# Substitutions in a minibinder against a Methanobacterium histidine kinase domain-containing protein

The target is a histidine kinase domain-containing protein from Methanobacterium.

Target sequence: MAMIYEKLYQSPDLTHLNIKSYVESFVSNLFFLYGVETGTIQTQIEVSDIEMGIDTAIPLGLIINELVTNSLKYAFPEGAKEKKLKISLTKNGELFKLEIADNGVGILESELENPKTLGLQLVKNLVNQLNGTMNINVDNGTMVEVLFEELKYKKRI

Starting binder sequence: SEEKRKKLRKYNDQMMDAAYKILALVQEKEANPNMTEEEYRRRWRAIDKIPIDKMVRFFIVAAQ

The predicted pose of the binder on its target:
């Protein structure tokens, strides 16, 4: 508790965050939290050298948290082999593209059409707060694509 | 370490609990034609968002 508060007093410029480092740290801590042993999931993190403000980074981090957690908890049943997880965040012009993909069992079609889990409902809500769009493709696993632009105004989570 | 993992899990859970409270409010507004925009904003402001801010700032600092 005290150590977290002490680090916050030394926080960097919150309007121009290094997103590559933020995403890498976020994913690394999720793997640590869920006890993922090194090398058991082939993980590819491809994040462009981009910056964004904290008001955009907050909903982005929550989206990443839910989607990565879903892959870690549900994509790979016991005995699954050659597990893969890809996290990609790129920018072309003003448009950001987040991709999170696993080669697991895939989301059930009924969940895609009428999401009953709170996790997918939360992700859809956060994407809407980013004024973005989301596409989910199920083909030998699940790929979630989120397209958005950086929030230019004060926004709510 | 196991103590560090327990603390991180606690903070992650607190962050996600706050996010789900916000989602529940959004869903209530969508389902309740009697909730005004002013009442929605009041309830939104009342939700404690500190756990979200702490975890996000923690990851920013950890990325240093």
């Amino acid at each position: 508790m005290a150590m977290i508060y002490e680090k916050l007093y030394q926080s960097p410029d919150l309007t121009h965050l290094n997103i590559k480092s933020y995403v890498e740290s976020f994913v690394s801590n999720l793997f640590f939290l869920y006890g993922v042993e090194t090398g058991t999931i082939q993980t590819q993190i491809e994040v462009s050298d981009i910056e964004m403000g904290i008001d955009t980074a907050i909903p982005l981090g929550l989206i990443i948290n839910e989607l990565v957690t879903n892959s870690l908890k549900y994509a790979f049943p016991e005995g699954a082999k050659e597990k893969k997880l890809k996290i990609s965040l790129t920018k072309n012009g003003e448009l950001f593209k987040l991709e999170i993909a696993d080669n697991g069992v895939g989301i059930l079609e009924s969940e895609l059409e009428n999401p009953k889990t709170l996790g997918l409902q939360l992700v859809k809500n956060l994407v809407n707060q980013l004024n973005g769009t989301m596409n989910i493709n199920v083909d030998n696993g699940t790929m979630v694509e989120v397209l958005f632009e950086e929030l230019k105004y004060k926004k709510r989570i | 370490s196991e103590e560090k993992r327990k603390k991180l899990r606690k903070y992650n859970d607190q962050m996600m609990d706050a996010a789900y409270k916000i989602l529940a409010l959004v869903q209530e507004k969508e389902a309740n034609p009697n909730m005004t925009e002013e009442e929605y904003r009041r309830r939104w402001r009342a939700i404690d968002k500190i756990p979200i801010d702490k975890m996000v700032r923690f990851f920013i600092v950890a990325a240093q």

Every structure and binding change here is computed rather than measured, and reflects how a structure prediction model judges each variant's interface.

## Step 1: F to R at position 59

Changing F to R at position 59, in the binder's second helix, is predicted to weaken binding greatly. F59 lies against target Y22, S25, F26 and N29, whereas the arginine variant cannot be placed reliably on the target. This uncharged, partly aromatic patch probably suits a phenyl ring and offers little to offset burying a charge. The starting sequence remains the working design.

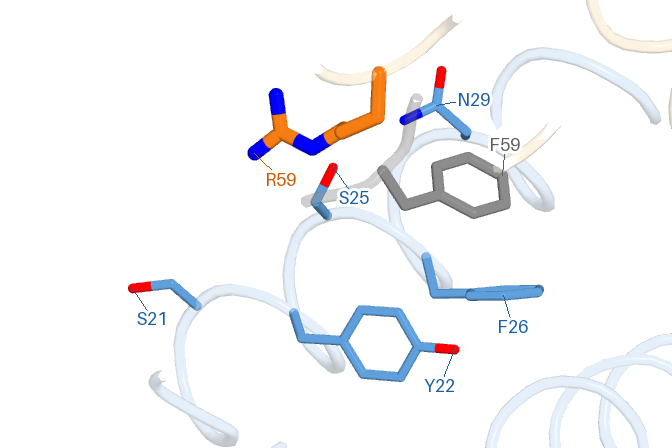
F to R at position 59, overlaid on the earlier pose, with the old side chain gray, the new one orange, and target S21, Y22, S25, F26 and N29 blue. These views use one predicted model apiece and draw its polar contacts as dashes; the text follows the consensus of the predictions, so the two can differ.

## Step 2: R to K at position 9

R to K at position 9, in the first helix, leaves predicted binding about the same. Either side chain rests on target L33, presumably through its aliphatic stem. Nearby, binder R5 moves its hydrogen bond from the backbone of target F32 to that of L33. The substitution is not kept.

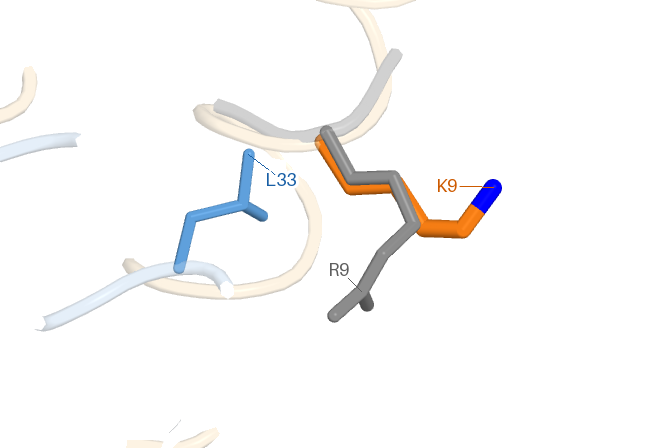
R to K at position 9, beside target L33.

## Step 3: Q to M at position 27

The predicted effect of Q to M at position 27 is neutral. Late in the first helix, Q27 hydrogen-bonds to target Q121, and methionine replaces that bond with simple packing against the same residue. The polar interaction appears dispensable, though the working design retains its glutamine.

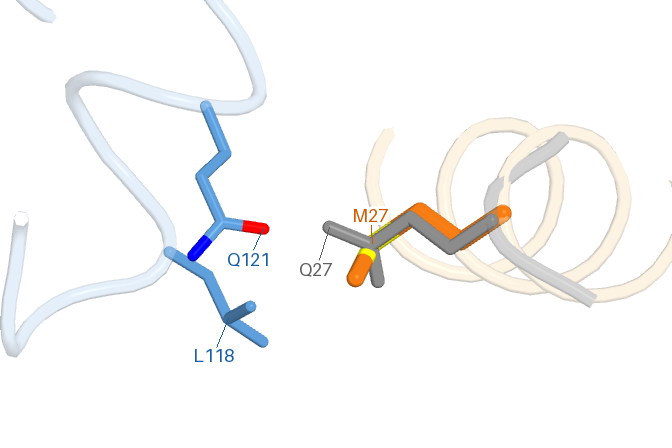
Q to M at position 27, with target L118 and Q121.

## Step 4: R to M at position 9, V to D at position 26, R to K at position 57

Together, R to M at position 9, V to D at position 26 and R to K at position 57 are predicted to strengthen binding. In the first helix, M9 keeps the contact with target L33 and also reaches Y34, while D26 hydrogen-bonds to target N125, which valine only grazes. In the second helix, K57 gives up arginine's packing against target L8 and I54, retaining just a light touch on L8.

A carboxylate beside an amide is a sensible pairing, as is methionine beside an aromatic ring, but this step cannot separate the contributions. All three substitutions enter the working design.

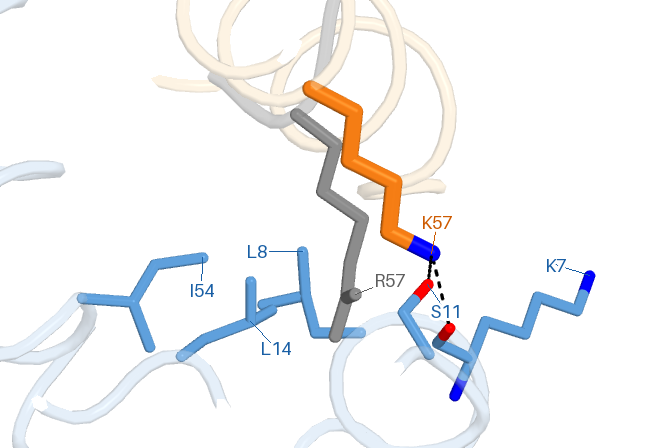
R to K at position 57, with target K7, L8, S11, L14 and I54.

## Step 5: M to R at position 9

Reverting M to R at position 9 makes no appreciable difference to predicted binding. Arginine loses target Y34 but still lies against L33 and adds a hydrogen bond to its backbone. This suggests that the previous gain owes more to position 26, position 57 or both. M9 stays in the working design.

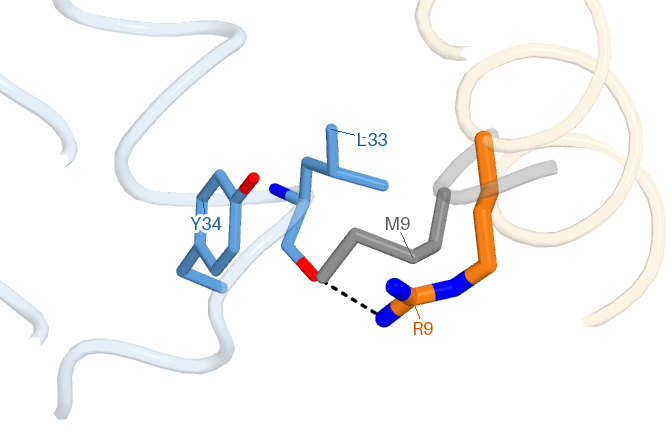
M to R at position 9, next to target L33 and Y34.

## Step 6: K to R at position 4, R to Q at position 5, Y to F at position 20

Combining K to R at position 4, R to Q at position 5 and Y to F at position 20 has a strongly negative predicted effect. In the working design, K4 and R5 lean on target F32, and R5 also bonds to the backbone of target L33. Farther along the first helix, Y20 sits against target L118, G119 and L122, hydrogen-bonding to E66 and the G119 backbone.

The variant has no trustworthy modelled placement. Removing the tyrosine hydroxyl is a plausible cause, but so is losing arginine's reach at position 5. None of the three is kept.

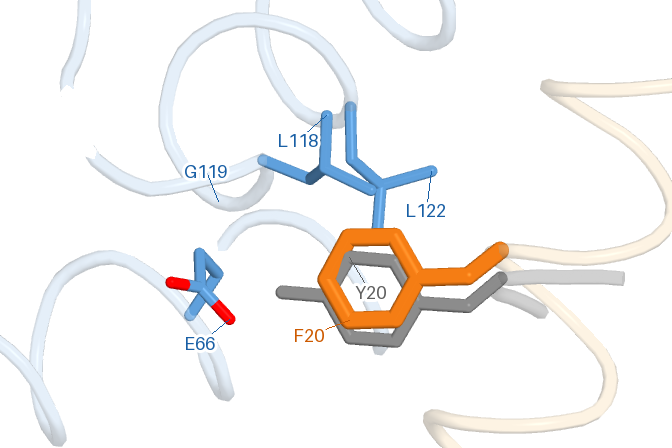
Y to F at position 20, with target E66, L118, G119 and L122.

## Step 7: A to M at position 19, K to E at position 49, F to W at position 59

A to M at position 19, K to E at position 49 and F to W at position 59 are jointly predicted to weaken binding severely. Binder A19 fits against target L62 and L122; methionine keeps L122 but trades L62 for target M1 and I4. W59 retains only target F26 from the phenylalanine's patch, and position 49 makes no lasting contact in either form.

The binder settles differently, perhaps because the larger side chains crowd the interface, though the blame cannot be assigned to one. The working design is unchanged.

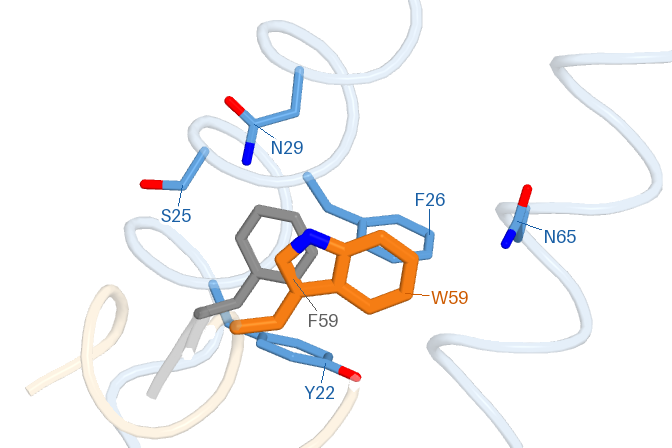
F to W at position 59, with target Y22, S25, F26, N29 and N65.

## Step 8: L to V at position 23

L to V at position 23 is predicted to weaken binding. From the first helix, both residues touch target Q121, L122 and N125, but with valine, binder Y20 loses its hold on target G119 and binder M15 loses target F26. The shorter, β-branched side chain probably fills the site less well, and it is also a poorer helix former. Leucine stays.

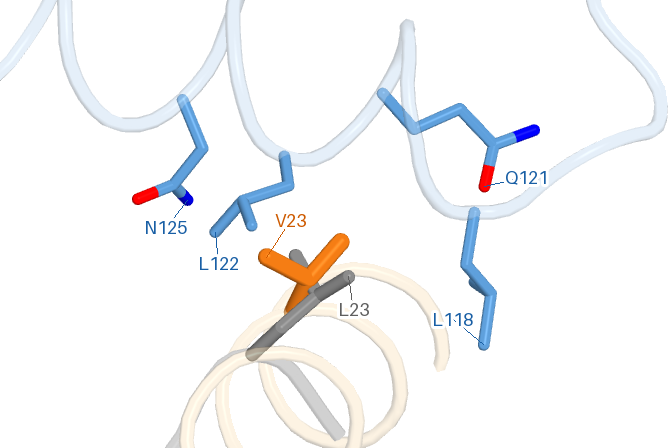
L to V at position 23, among target L118, Q121, L122 and N125.

## Step 9: S to F at position 1

For S to F at position 1, the predicted effect is negative. This residue, in the loop at the binder's N terminus, only brushes target F32 before and after. Far away, binder V56 loses contact with target I54, but the contacts offer no clear explanation. Serine is retained.

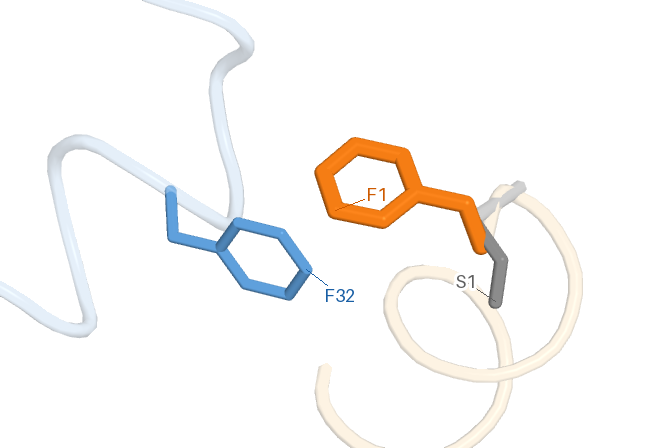
S to F at position 1, near target F32.

## Step 10: L to V at position 8, R to F at position 41, F to G at position 59

The set of L to V at position 8, R to F at position 41 and F to G at position 59 is predicted to weaken binding. Binder position 8 still touches target F32, and neither residue at 41 engages the target consistently. G59 replaces the ring's packing with a backbone hydrogen bond to target S25.

The binder moves, bringing its F58 onto target F26 and N29. That neighbouring ring may partly cover for the missing one, although the individual effects are unresolved. The set is dropped.

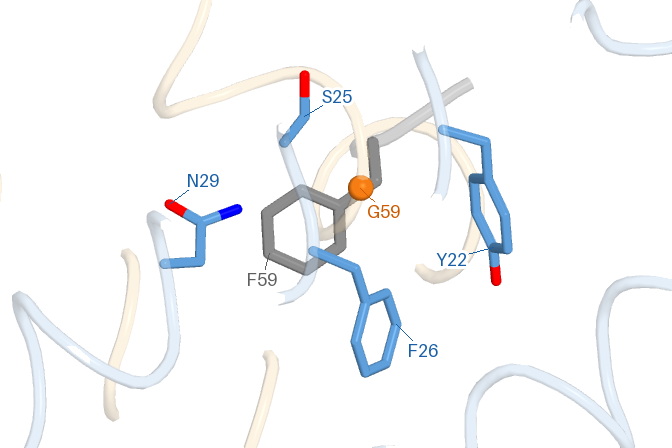
F to G at position 59, with target Y22, S25, F26 and N29.

## Step 11: D to E at position 53

Predicted binding is essentially unchanged by D to E at position 53. Neither acid makes a persistent target contact from this spot on the second helix, so an extra methylene with the same charge presumably alters little. D53 remains.

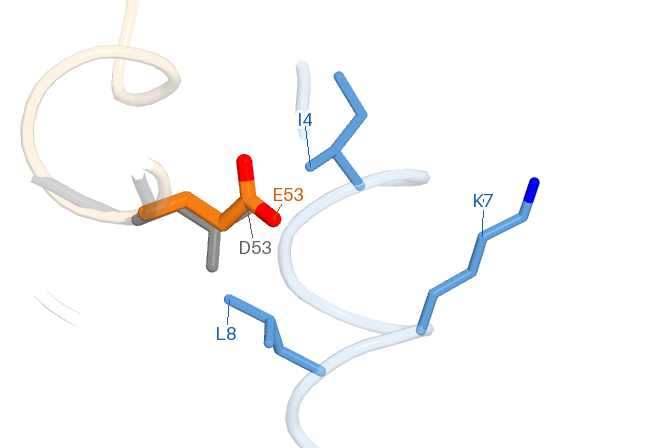
D to E at position 53, with target I4, K7 and L8.

## Step 12: I to E at position 60

I to E at position 60 is predicted to strengthen binding. I60 nestles against target L17, Y22 and I54, while glutamate finds no stable partner here. The binder repositions: its I52 gains target I58, and its M55 gains target Y22 and F26. In exchange, binder V56 leaves target I54 and I58, and binder F59 leaves target N29.

The benefit therefore seems indirect. Isoleucine may hold the second helix in one arrangement, and replacing it with a charged residue may free the helix to seat better overall. E60 joins the working design.

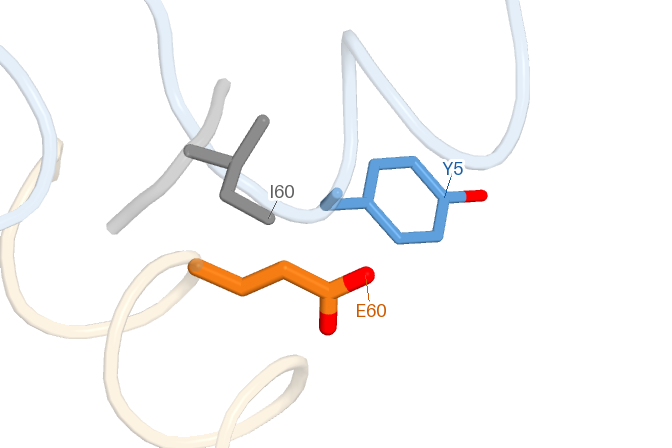
I to E at position 60, with target Y5 and the old binder superposed on the new pose.

## Step 13: M to L at position 15

M to L at position 15 has a neutral predicted effect. From the middle of the first helix, M15 spans target F26 and L62, whereas leucine reaches only L62. A hydrophobic residue of similar size appears sufficient, and the working design keeps methionine.

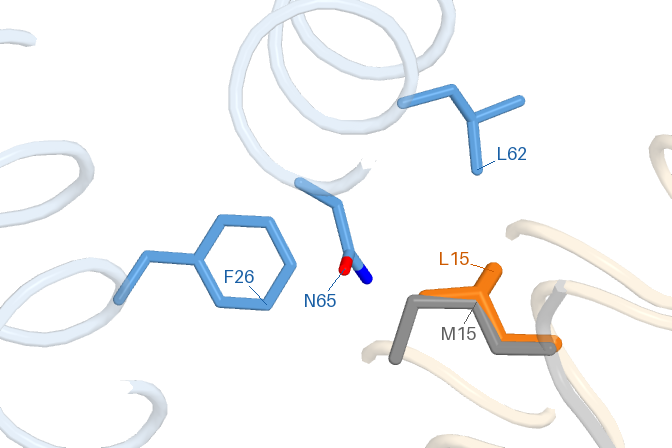
M to L at position 15, with target F26, L62 and N65.

## Step 14: L to S at position 8

L to S at position 8 is predicted to weaken binding sharply. Both residues touch target F32, and the lost contacts lie on the other helix, where binder W44, I52 and M55 part from target R156, I58 and F26, respectively. Small, polar serine probably covers F32 less well and may also give less support to the pairing of the binder's helices. L8 is retained.

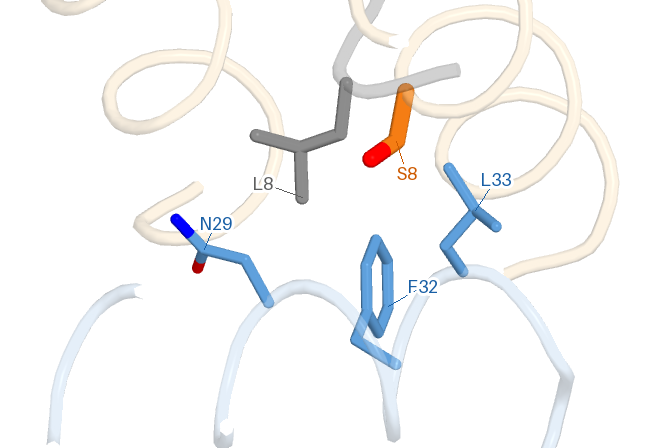
L to S at position 8, beside target N29, F32 and L33.

## Step 15: Y to F at position 40, V to A at position 56, E to I at position 60

With Y to F at position 40, V to A at position 56 and E to I at position 60, all in the second helix, the predicted effect is strongly negative. F40 lacks the tyrosine's hydrogen bond to target R156. The binder shifts, position 56 moves from target Y5 to I58, and I60 returns to target L17, Y22 and I54.

This resembles the seating before step 12 and fits the idea that isoleucine favors it, but the other two substitutions may share the cost. None is carried forward.

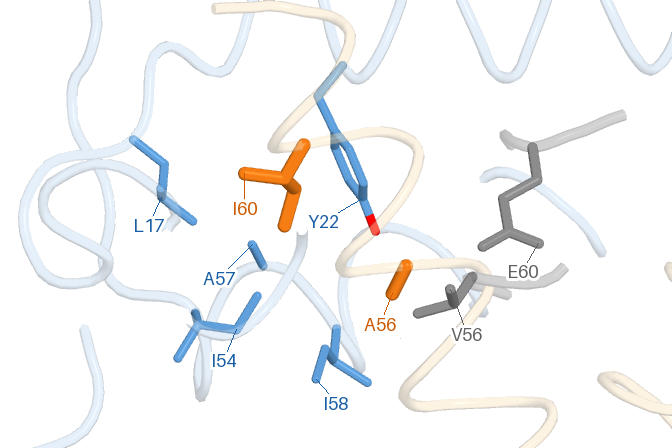
E to I at position 60 and V to A at position 56, with target L17, Y22, I54, A57 and I58 and the old binder superposed on the new pose.

## Step 16: R to W at position 5

A large loss of binding is predicted for R to W at position 5. R5 lies along target F32 and L33 and hydrogen-bonds to the L33 backbone. Tryptophan keeps the packing and adds target N29, but the bond disappears and the binder is displaced, separating its L8, N12 and M15 from target F32, L33 and F26, respectively. The rigid indole probably fits poorly where a flexible chain can adapt. Arginine stays.

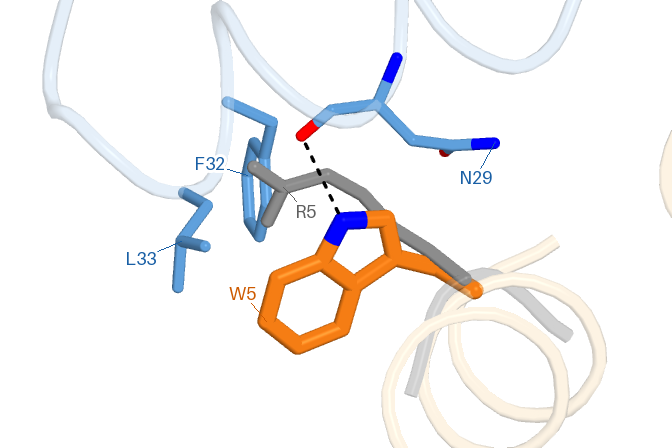
R to W at position 5, with target N29, F32 and L33 and the old binder superposed on the new pose.

## Step 17: P to L at position 51

The predicted effect of P to L at position 51 is positive. Both residues contact target L62, but other parts of the second helix adjust. Binder Y40 gains target I157, binder D48 forms a salt bridge with target R156, and binder M55 exchanges target Y22 for target L8.

Proline lacks the backbone NH that a regular helix uses, so leucine plausibly improves the helix while offering L62 more hydrophobic surface. L51 becomes part of the working design.

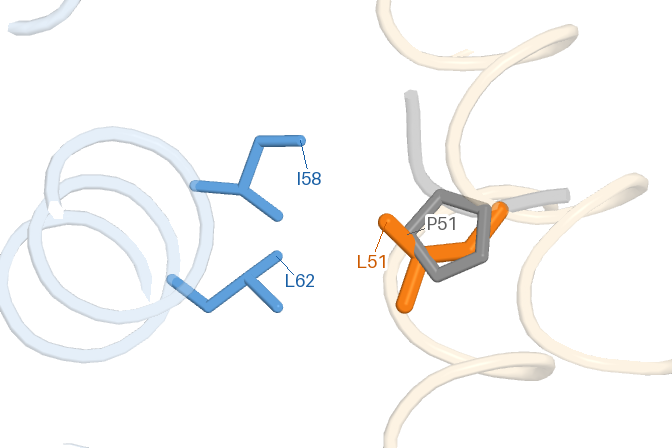
P to L at position 51, with target I58 and L62.

## Step 18: D to Q at position 48

D to Q at position 48 leaves predicted binding about level. Glutamine gives up the salt bridge to target R156 and only skims target I58, while binder W44 also loses R156. The ion pair thus seems an unlikely main source of the previous gain. D48 is kept.

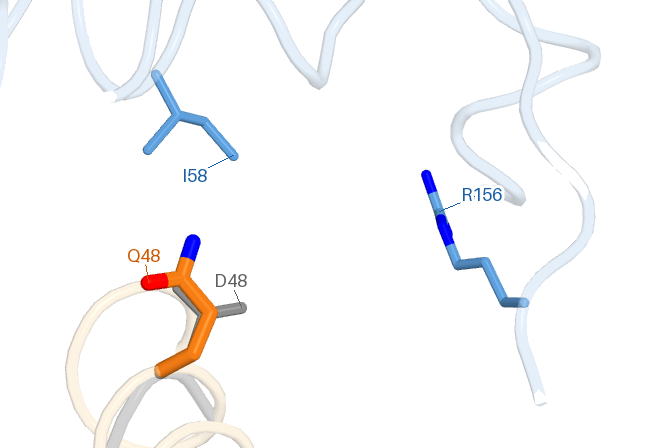
D to Q at position 48, with target I58 and R156.

## Step 19: D to Y at position 48

For D to Y at position 48, the predicted effect is negligible. Tyrosine trades the salt bridge with target R156 for packing against target I58. Binder Y20 regains its bond to the target G119 backbone, while binder Y40 and W44 lose target I157. These changes may roughly cancel, and the substitution is not adopted.

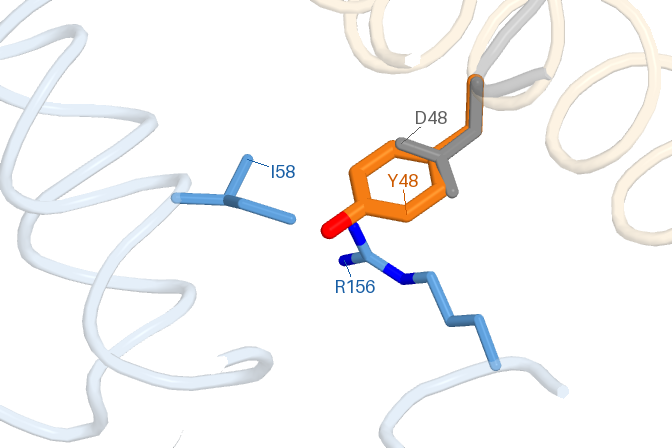
D to Y at position 48, with target I58 and R156.

## The resulting design

The best design is the one from step 17, predicted to bind far more strongly than the start, with a confidently modelled interface. It carries R to M at position 9, V to D at position 26, P to L at position 51, R to K at position 57 and I to E at position 60.

Final binder sequence: SEEKRKKLMKYNDQMMDAAYKILALDQEKEANPNMTEEEYRRRWRAIDKILIDKMVKFFEVAAQ

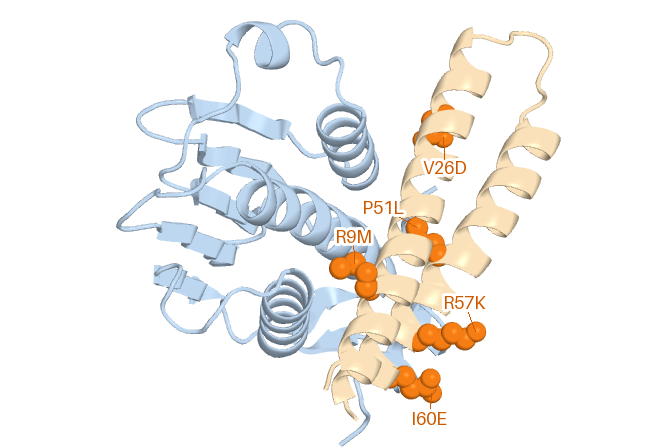
The whole final complex, with the target pale blue, the binder pale orange and the side chains that differ from the start as orange spheres.

## What this target wants from a binder

The predictions favor two helices presenting a hydrophobic face supported by hydrogen bonds. On the first, they favor a flexible hydrogen-bond donor at position 5 and leucine at 8 against target F32 and L33, methionine or leucine at 15 against target L62, and leucine at 23 by target L122. A small A19, Y20 bonding to target E66 and D26 bonding to target N125 also appear useful, though these were tested only in combinations.

On the second helix, the predictions favor leucine over proline at 51, phenylalanine at 59 against target Y22 and F26, and glutamate over isoleucine at 60. In the final model, binder M55, V56 and F59 together cover target Y5, L8 and F26, and binder E60 rests against target Y5. Binder positions 9, 27 and 48 tolerate quite different side chains.

The changes to avoid, by these predictions, are tryptophan at 5, serine at 8, valine at 23, arginine at 59 and, for unclear reasons, phenylalanine at 1. A hydrophobic contact or salt bridge need not improve predicted binding by itself, and how the whole helix sits often seems to matter more.